# Side-chain replacements in a minibinder against archaeal PhoU

The target is the phosphate-specific transport system accessory protein PhoU from Archaea.

Target sequence: MTRNKFEQQLAEIKKRLLSMGSLSEELIGLSVQSLKDQDEELAKKVIASDKQIDREYVNIEKKIMRTIAMQAPVAGDLRLLLTALKNATDIERLGDYAKDIAEIALRHKDEEYITKLINIPRMNEIALSMVQISLESFETEDADMARQVHPMDDEVDSLYDRTFRLLTTYILENPKNISQAFSLMLVARHLERVADHALNIANRTIYLKEGDIQYI

Starting binder sequence: MKKLKIKDKRKLKALKDFLYELFDAFDRYRDSRGYDGSGRDYDTLAELSKELEELLKKFLKLL

The two are predicted to dock like this:
Amino acid sequence: MTRNKFEQQLAEIKKRLLSMGSLSEELIGLSVQSLKDQDEELAKKVIASDKQIDREYVNIEKKIMRTIAMQAPVAGDLRLLLTALKNATDIERLGDYAKDIAEIALRHKDEEYITKLINIPRMNEIALSMVQISLESFETEDADMARQVHPMDDEVDSLYDRTFRLLTTYILENPKNISQAFSLMLVARHLERVADHALNIANRTIYLKEGDIQYI
Amino acid sequence: MKKLKIKDKRKLKALKDFLYELFDAFDRYRDSRGYDGSGRDYDTLAELSKELEELLKKFLKLL
């Protein structure tokens, strides 16, 4: 009875965490779409949606705290709940990045872009896939799945580096490019940070399963 | 063309290093203020971003 109740609470926490992750993926995706399409209404919608992630974080935190208080979990069960809370913290940060990207889209909505955004959409695609894989790996406690995130992070880092170098050349060539180039660098930085948060989530799953301290 | 390419590479590296410093400062500021929900933190981040852009403009004049 008590063990079944704990497992039910844990399954519910994991389900809410996946739902929060899906919301964060959607908002980041829409934020990059608003930048690409210069869609003012979509950017405003993303900015207005910031409260949804914050509310889900508070709900998950409260449920974890109640589960600890009511079930008194120890050892591996407590570590699993604390890991879920750390994962929720990472996902909550993604909402801020989505909002920042959408605000950049609004700032430049009436400008012609100095370059195509080719690397930024690709970075977005990979980073969002990393979030999905990392959370699924936590839900299923699958360290092999979690490891798939490592080479994906290497690719995002490479795309970030190339994007940064390209935009730096635009800044050097024409002072009129500064504002847009700086803004696009911030977008790429935010997407690299999204990937970093997904990597943290994946590494915690590996640590839970294998105990190797290099993953924390 | 030849010597200008080498001098341009030095300027590019200097600018890249400066930009990494700016973004690292922005991230550290953001991470330190992300949890209190004050709204003030949010306004300060927007002001910080604009100030960093102005610092970049000044750096480019010296470069």

All structures and outcomes here are computed rather than measured, with each effect drawn from a comparison of predicted interfaces.

1. Carrying L60Y, the design is predicted to bind more strongly than the starting sequence. In the binder's second helix, Leu60 rests against target Ile171 and Ile178. Tyrosine keeps these contacts, reaches target Leu172 and Pro175, and forms a hydrogen bond to the backbone of Leu172. Binder Leu52 also meets target Phe182. The ring probably helps by covering more nonpolar surface while its hydroxyl finds a polar partner. This variant becomes the current lead.

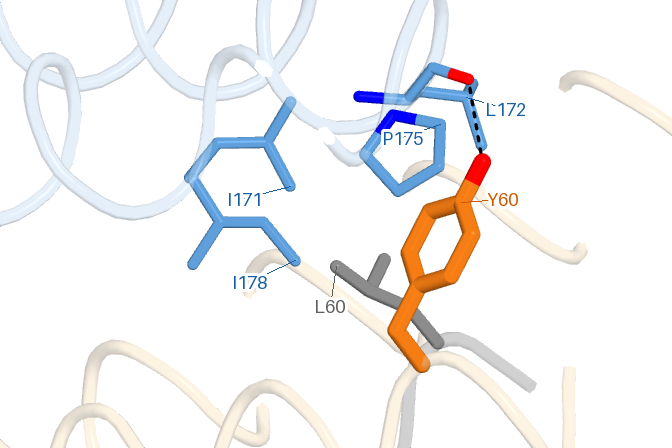
L60Y, with the old side chain in gray, the new one in orange, and target Ile171, Leu172, Pro175 and Ile178 in blue. Dashes in these pictures mark polar contacts in a single prediction; a bond that most other predictions lack is treated as absent in the text.

2. In the prediction, L12N appears to compromise binding severely. Leu12, in the binder's first helix, lies against target Thr168 and Leu172, but with asparagine the binder cannot be placed reliably. A small polar amide is presumably a poor cover for this largely nonpolar patch. The current lead stands.

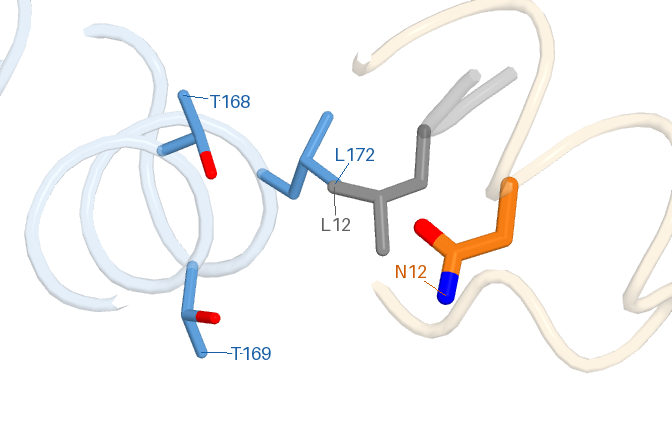
L12N beside target Thr168, Thr169 and Leu172.

3. For D27Y/L56V, the computed verdict is far worse. In the current lead, Asp27 forms a salt bridge with target Arg189, and Leu56 touches target Ile178 and Phe182. The variant has no dependable bound arrangement. Either the lost charge pair or the shortened hydrophobic side chain could be responsible, and neither replacement is kept.

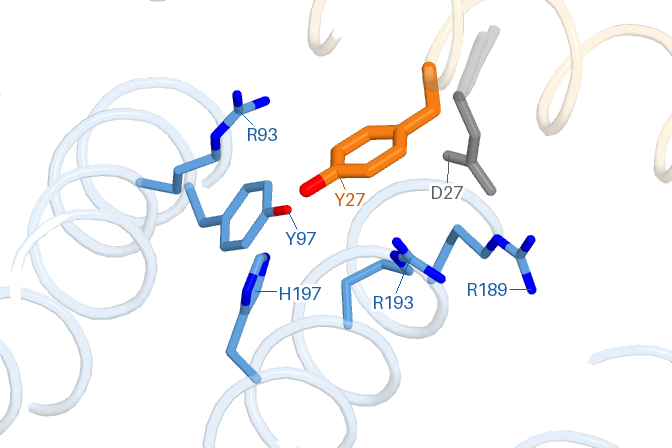
D27Y laid onto the earlier design's pose, near target Tyr97, Arg189 and Arg193.

4. After F26Y/R30F, predicted binding improves. Binder Tyr26 retains the contact that phenylalanine makes with target Leu186 and adds a hydrogen bond to target Asp100. Binder Arg30 touches target Tyr97 but holds its positive charge close to target Arg193, whereas Phe30 lies across target Asp96, Tyr97 and Asp100. Elsewhere, binder Leu22 meets target Phe182 and binder Arg40 pairs with target Asp96, while binder Glu53 and Tyr60 lose target Arg107 and Ile178, respectively. The new hydrogen bond and the relief of repulsion may both contribute. Both replacements enter the current lead.

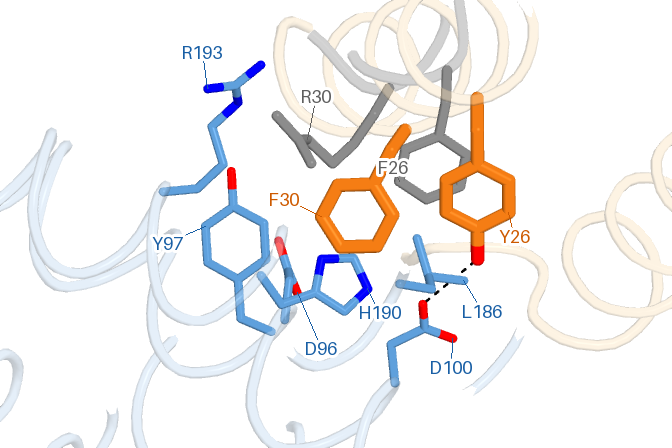
F26Y/R30F among target Asp96, Tyr97, Asp100, Leu186, His190 and Arg193.

5. L22Q is very harmful to modelled binding. Binder Leu22 sits against target Phe182, while glutamine finds no lasting partner on the target. Binder Leu19 also loses target Thr168 and Ile171, and binder Asp24 loses its salt bridge to target Arg189. Although binder Tyr26 and Tyr60 gain contacts, the leucine seems to help seat the first helix, and it stays.

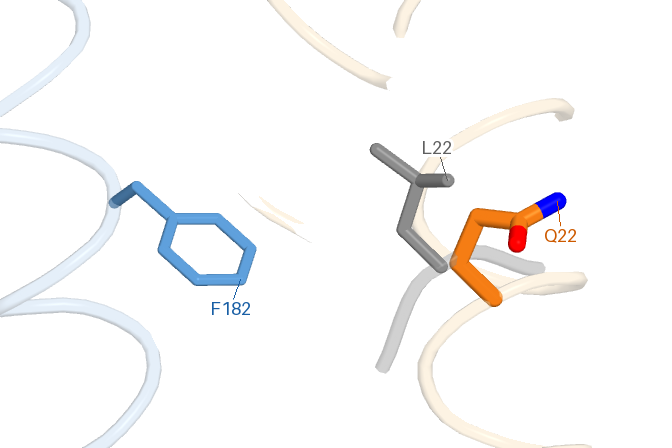
L22Q next to target Phe182.

6. L12Y/Y42L/L56A gives what is expected to be a worse binder. Tyr12 touches the same target residues as leucine: Thr168, Thr169 and Leu172. Binder Tyr42 hydrogen-bonds to the backbone of target Asp96 and lies along target Lys99, Asp100 and Glu103, of which Leu42 keeps only Lys99. Binder Ala56 scarcely reaches target Ile178, and binder Leu19 and Leu22 lose contacts too. The smaller side chains at 42 and 56 are the likelier causes, though neither is isolated. The variant is set aside.

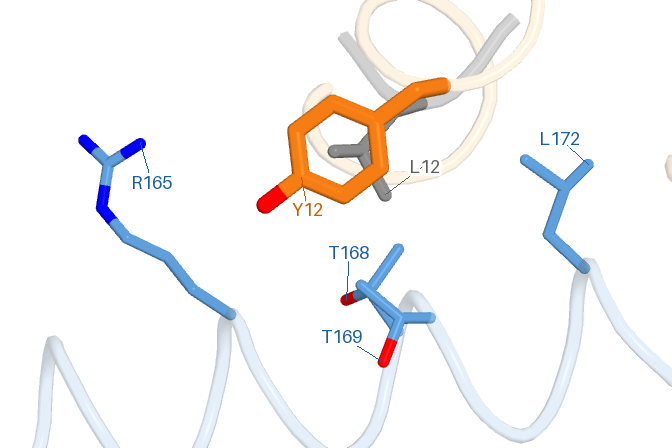
L12Y beside target Arg165, Thr168, Thr169 and Leu172.

7. Carrying S49D/L52F, the design is predicted to bind far more weakly than the current lead. Binder Ser49 hydrogen-bonds to target Arg107, and binder Leu52 touches target Phe182. Aspartate near arginine and one ring near another look reasonable on paper, yet no trustworthy complex emerges. The contacts do not explain why, and the pair is dropped.

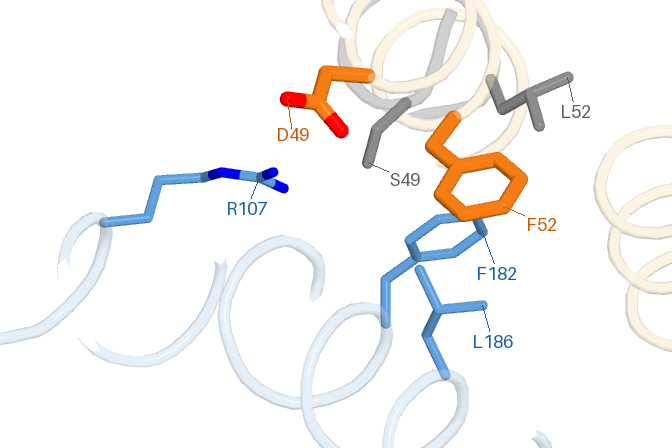
S49D/L52F laid onto the earlier design's pose, with target Arg107, Phe182 and Leu186.

8. In the model, L19W/F23D/L56N appears to weaken binding greatly. Binder Leu19 and Phe23 share a hydrophobic patch that includes target Phe164, Phe182 and Met185. In the variant, the binder shifts: Trp19 stays on that patch and hydrogen-bonds to target Tyr160, Asp23 forms salt bridges with target Arg189 and Arg193, and Asn56 only grazes target Ile178. Binder Asp24 and Tyr26 lose their polar links to target Arg189 and Asp100. The new interactions apparently cannot repay the lost packing and displaced partners, so the current lead stands.

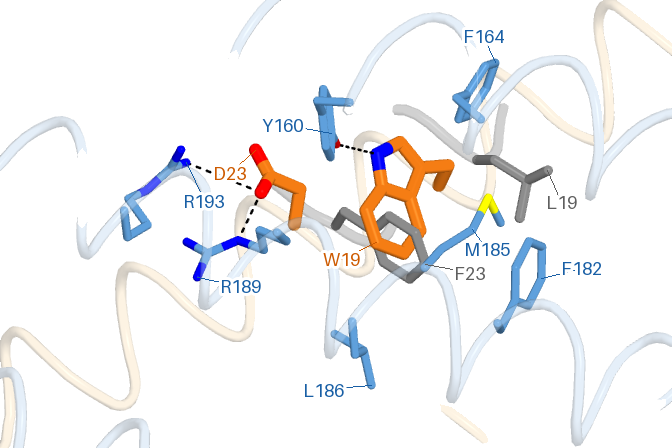
L19W/F23D with target Tyr160, Phe164, Phe182, Met185, Arg189 and Arg193.

9. For K16F/L52H, the predicted result is much worse. In the current lead, Lys16 lies against target Phe164 and Leu52 against target Phe182. The variant's position on the target is uncertain. A polar histidine may suit the nonpolar site poorly, but the bulkier residue at binder position 16 could also be responsible. Neither is carried forward.

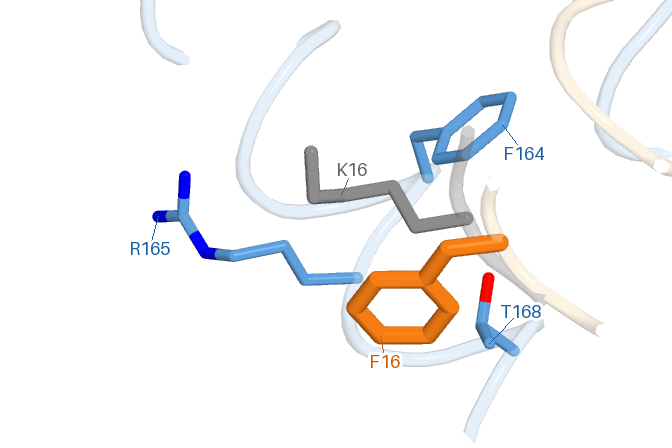
K16F near target Phe164, Arg165 and Thr168.

10. After L19M/F23H/S49V, computed binding falls sharply, and no reliable binding mode remains. The replacements alter binder Leu19 and Phe23, which cover target Phe164 and Met185, and remove the hydroxyl that binder Ser49 offers target Arg107. Added polarity at the hydrophobic center is one plausible cause among these changes. The current lead is unchanged.

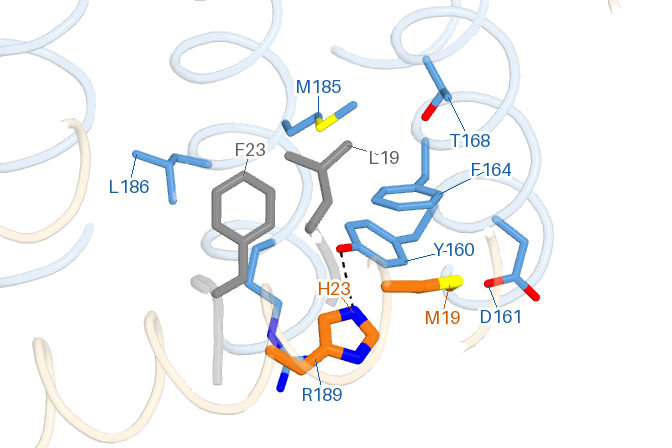
L19M/F23H with target Phe164, Thr168, Met185, Leu186 and Arg189.

11. D8Q is inconsequential for predicted binding. Whether aspartate or glutamine, binder residue 8 only brushes target Leu172. Its charge probably matters little at the rim of the interface, and Asp8 is retained.

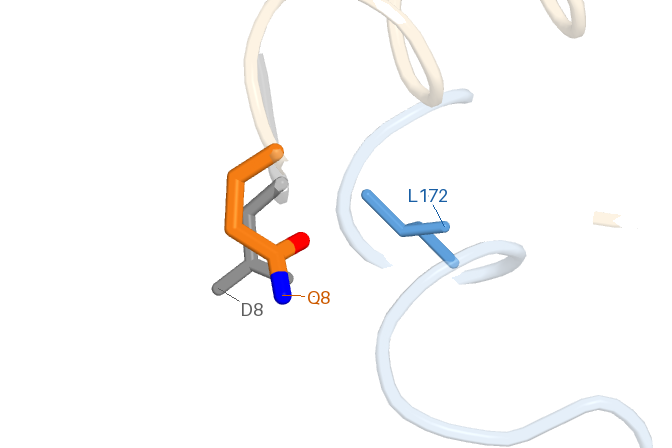
D8Q near target Leu172.

12. L12D/A46D/L56M yields what is expected to be a far poorer binder, with no credible placement on the target. Binder Leu12 covers target Thr168, Thr169 and Leu172, binder Ala46 hardly reaches target Arg107, and binder Leu56 meets target Ile178. A carboxylate at position 12 is a likely liability, given the result with asparagine, although the other replacements may contribute. None is kept.

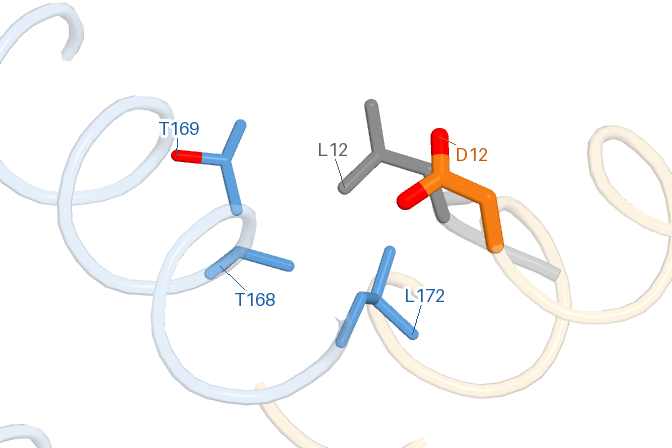
L12D beside target Thr168, Thr169 and Leu172.

13. Carrying L15I/Y35L/E53K, the design is predicted to be a much weaker binder. In the current lead, Leu15 nestles among target Thr168, Ile171 and Leu172, Tyr35 in the loop skims target Arg93, and Glu53 lies against target Ser179 and Phe182. The variant gives no dependable complex to inspect. Altered branching at 15 or charge reversal at 53 could disturb the fit, and the variant is discarded.

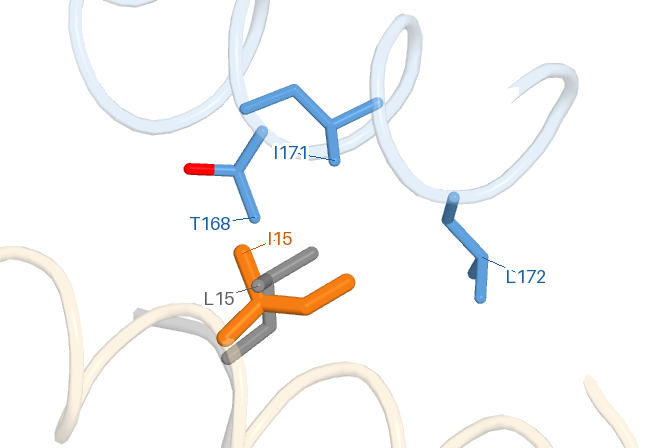
L15I among target Thr168, Ile171 and Leu172.

14. By computation, R40H/L52K/Y60F appears to impair binding heavily, leaving the bound arrangement unresolved. The binder gives up the arginine that pairs with target Asp96, places a charge where Leu52 meets target Phe182, and loses the hydroxyl that bonds to the backbone of target Leu172. Each change could be costly, but their shares cannot be separated. The current lead stands.

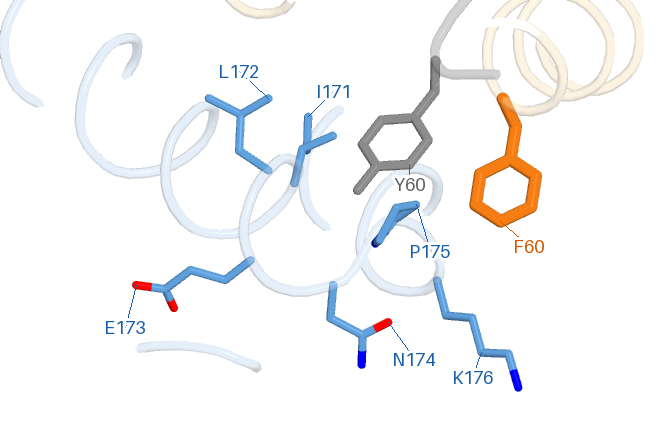
Y60F near target Ile171, Leu172 and Pro175.

15. For L12Y/F23V/Y35D, the computed verdict is better. Binder Tyr12 preserves the contacts with target Thr168, Thr169 and Leu172. Binder Val23, though smaller than phenylalanine, keeps target Phe164, Phe182, Met185 and Arg189 and adds Leu186. Binder residue 35 still only skims target Arg93. Elsewhere, binder Asp27 settles against target Arg193, while binder Leu19 loses target Phe182 and binder Ser49 loses its hydrogen bond to target Arg107. Unlike aspartate or histidine, valine keeps position 23 nonpolar and may let the helix sit more snugly, but no single replacement can be credited. The result also suggests that Tyr12 is not the main problem in variant 6. All three replacements join the current lead.

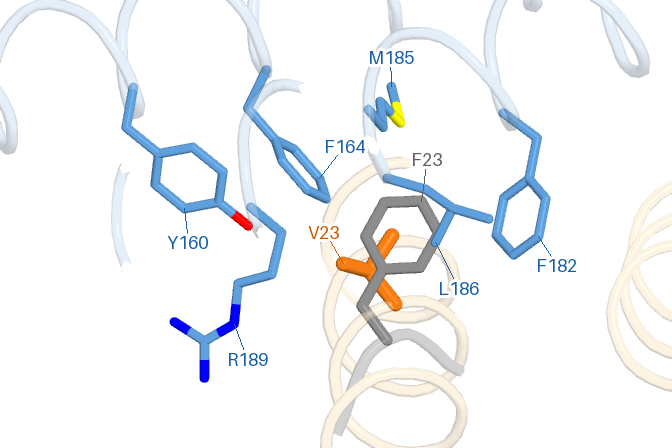
F23V among target Phe164, Phe182, Met185, Leu186 and Arg189.

16. After G34Y/K57Y, predicted binding is about the same. Gly34 in the binder's loop just reaches target Arg93, and tyrosine there makes no consistent contact. Binder Tyr57 keeps the lysine's contact with target Ile178 and adds target Pro175, while binder Tyr12 loses target Leu172. These changes may offset one another, and the pair is not adopted.

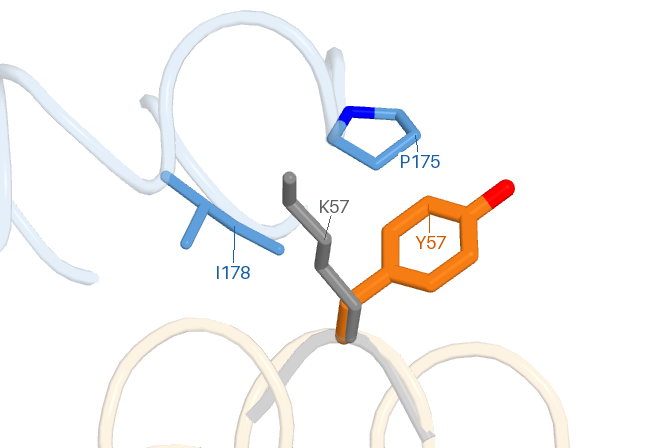
K57Y beside target Pro175 and Ile178.

17. K57Y alone makes little difference to modelled binding. The ring again spans target Pro175 and Ile178. Binder Leu19 regains target Phe182, but it and binder Val23 lose target Met185. Extra coverage at the edge seems to bring no net benefit, and Lys57 stays.

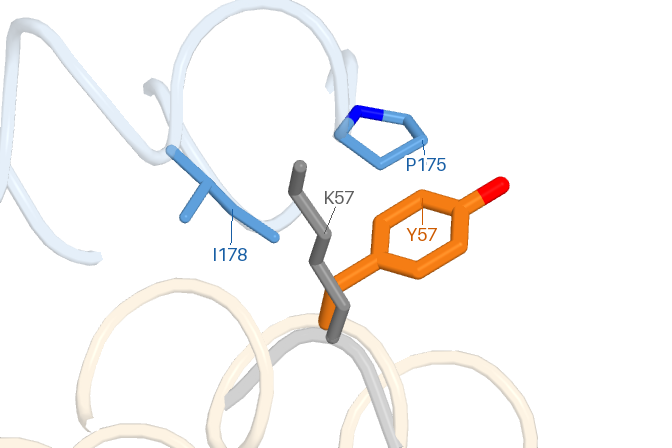
K57Y as a single replacement, with target Pro175 and Ile178.

18. Y20S is expected to be a neutral change. Binder Ser20 still touches target Phe164, as tyrosine does. The ring seems dispensable, perhaps because binder Lys16, Leu19 and Val23 also cover that residue. The current lead keeps Tyr20.

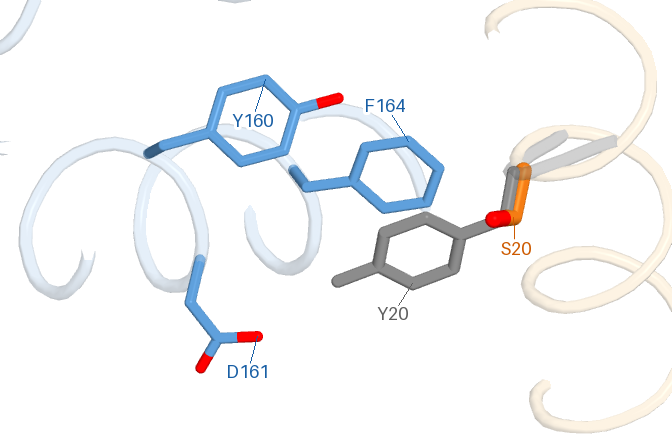
Y20S near target Tyr160, Asp161 and Phe164.

The best design overall is variant 15, which carries L12Y/F23V/F26Y/R30F/Y35D/L60Y. It is predicted to bind far better than the starting design, and its interface is modelled with confidence.

Final binder sequence: MKKLKIKDKRKYKALKDFLYELVDAYDRYFDSRGDDGSGRDYDTLAELSKELEELLKKFYKLL

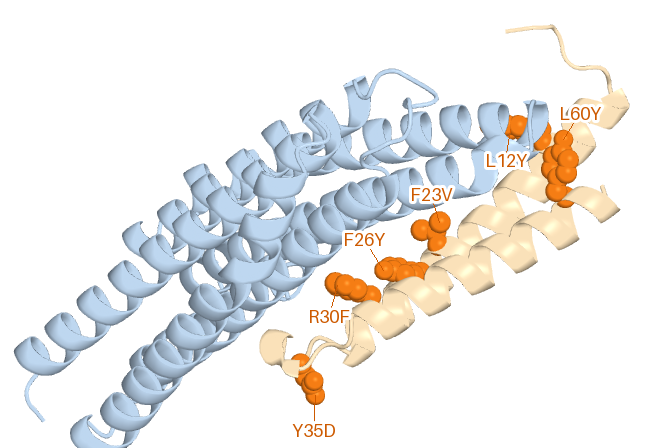
The whole final complex, with the target in pale blue, the binder in pale orange, and side chains that differ from the start as orange spheres.

The predictions favor a binder that covers the target's hydrophobic surface from Phe164 to Leu186. Binder positions 12, 15, 19, 22 and 23 do this from the first helix, and 52, 56 and 60 from the second. Position 12 accepts leucine or tyrosine, and position 23 phenylalanine or valine. Leucine is the supported choice at 15, 19, 22, 52 and 56, although only 22 among these is tested alone. At 60, tyrosine is favored, combining packing with a hydrogen bond to the target backbone.

On the neighboring charged surface, the favored design sets acidic side chains at binder 24, 27 and 31 against target Arg189 and Arg193, and binder Arg40 against target Asp96. Aromatic residues at binder 26, 30 and 42 cover the region around target Asp96 and Asp100, with the tyrosines at 26 and 42 supplying hydrogen bonds. Binder Glu53 adds a hydrogen bond to target Ser179, while positions 8, 20 and 57 tolerate the replacements tried.

The predictions argue most directly against polar amides in place of the leucines at binder 12 and 22. With less certainty, because the evidence comes from combined replacements, they also disfavor polar or charged residues at 23 and 52, shorter side chains at 42 and 56, loss of the acid at 27, and a positive charge at 30 beside target Arg193.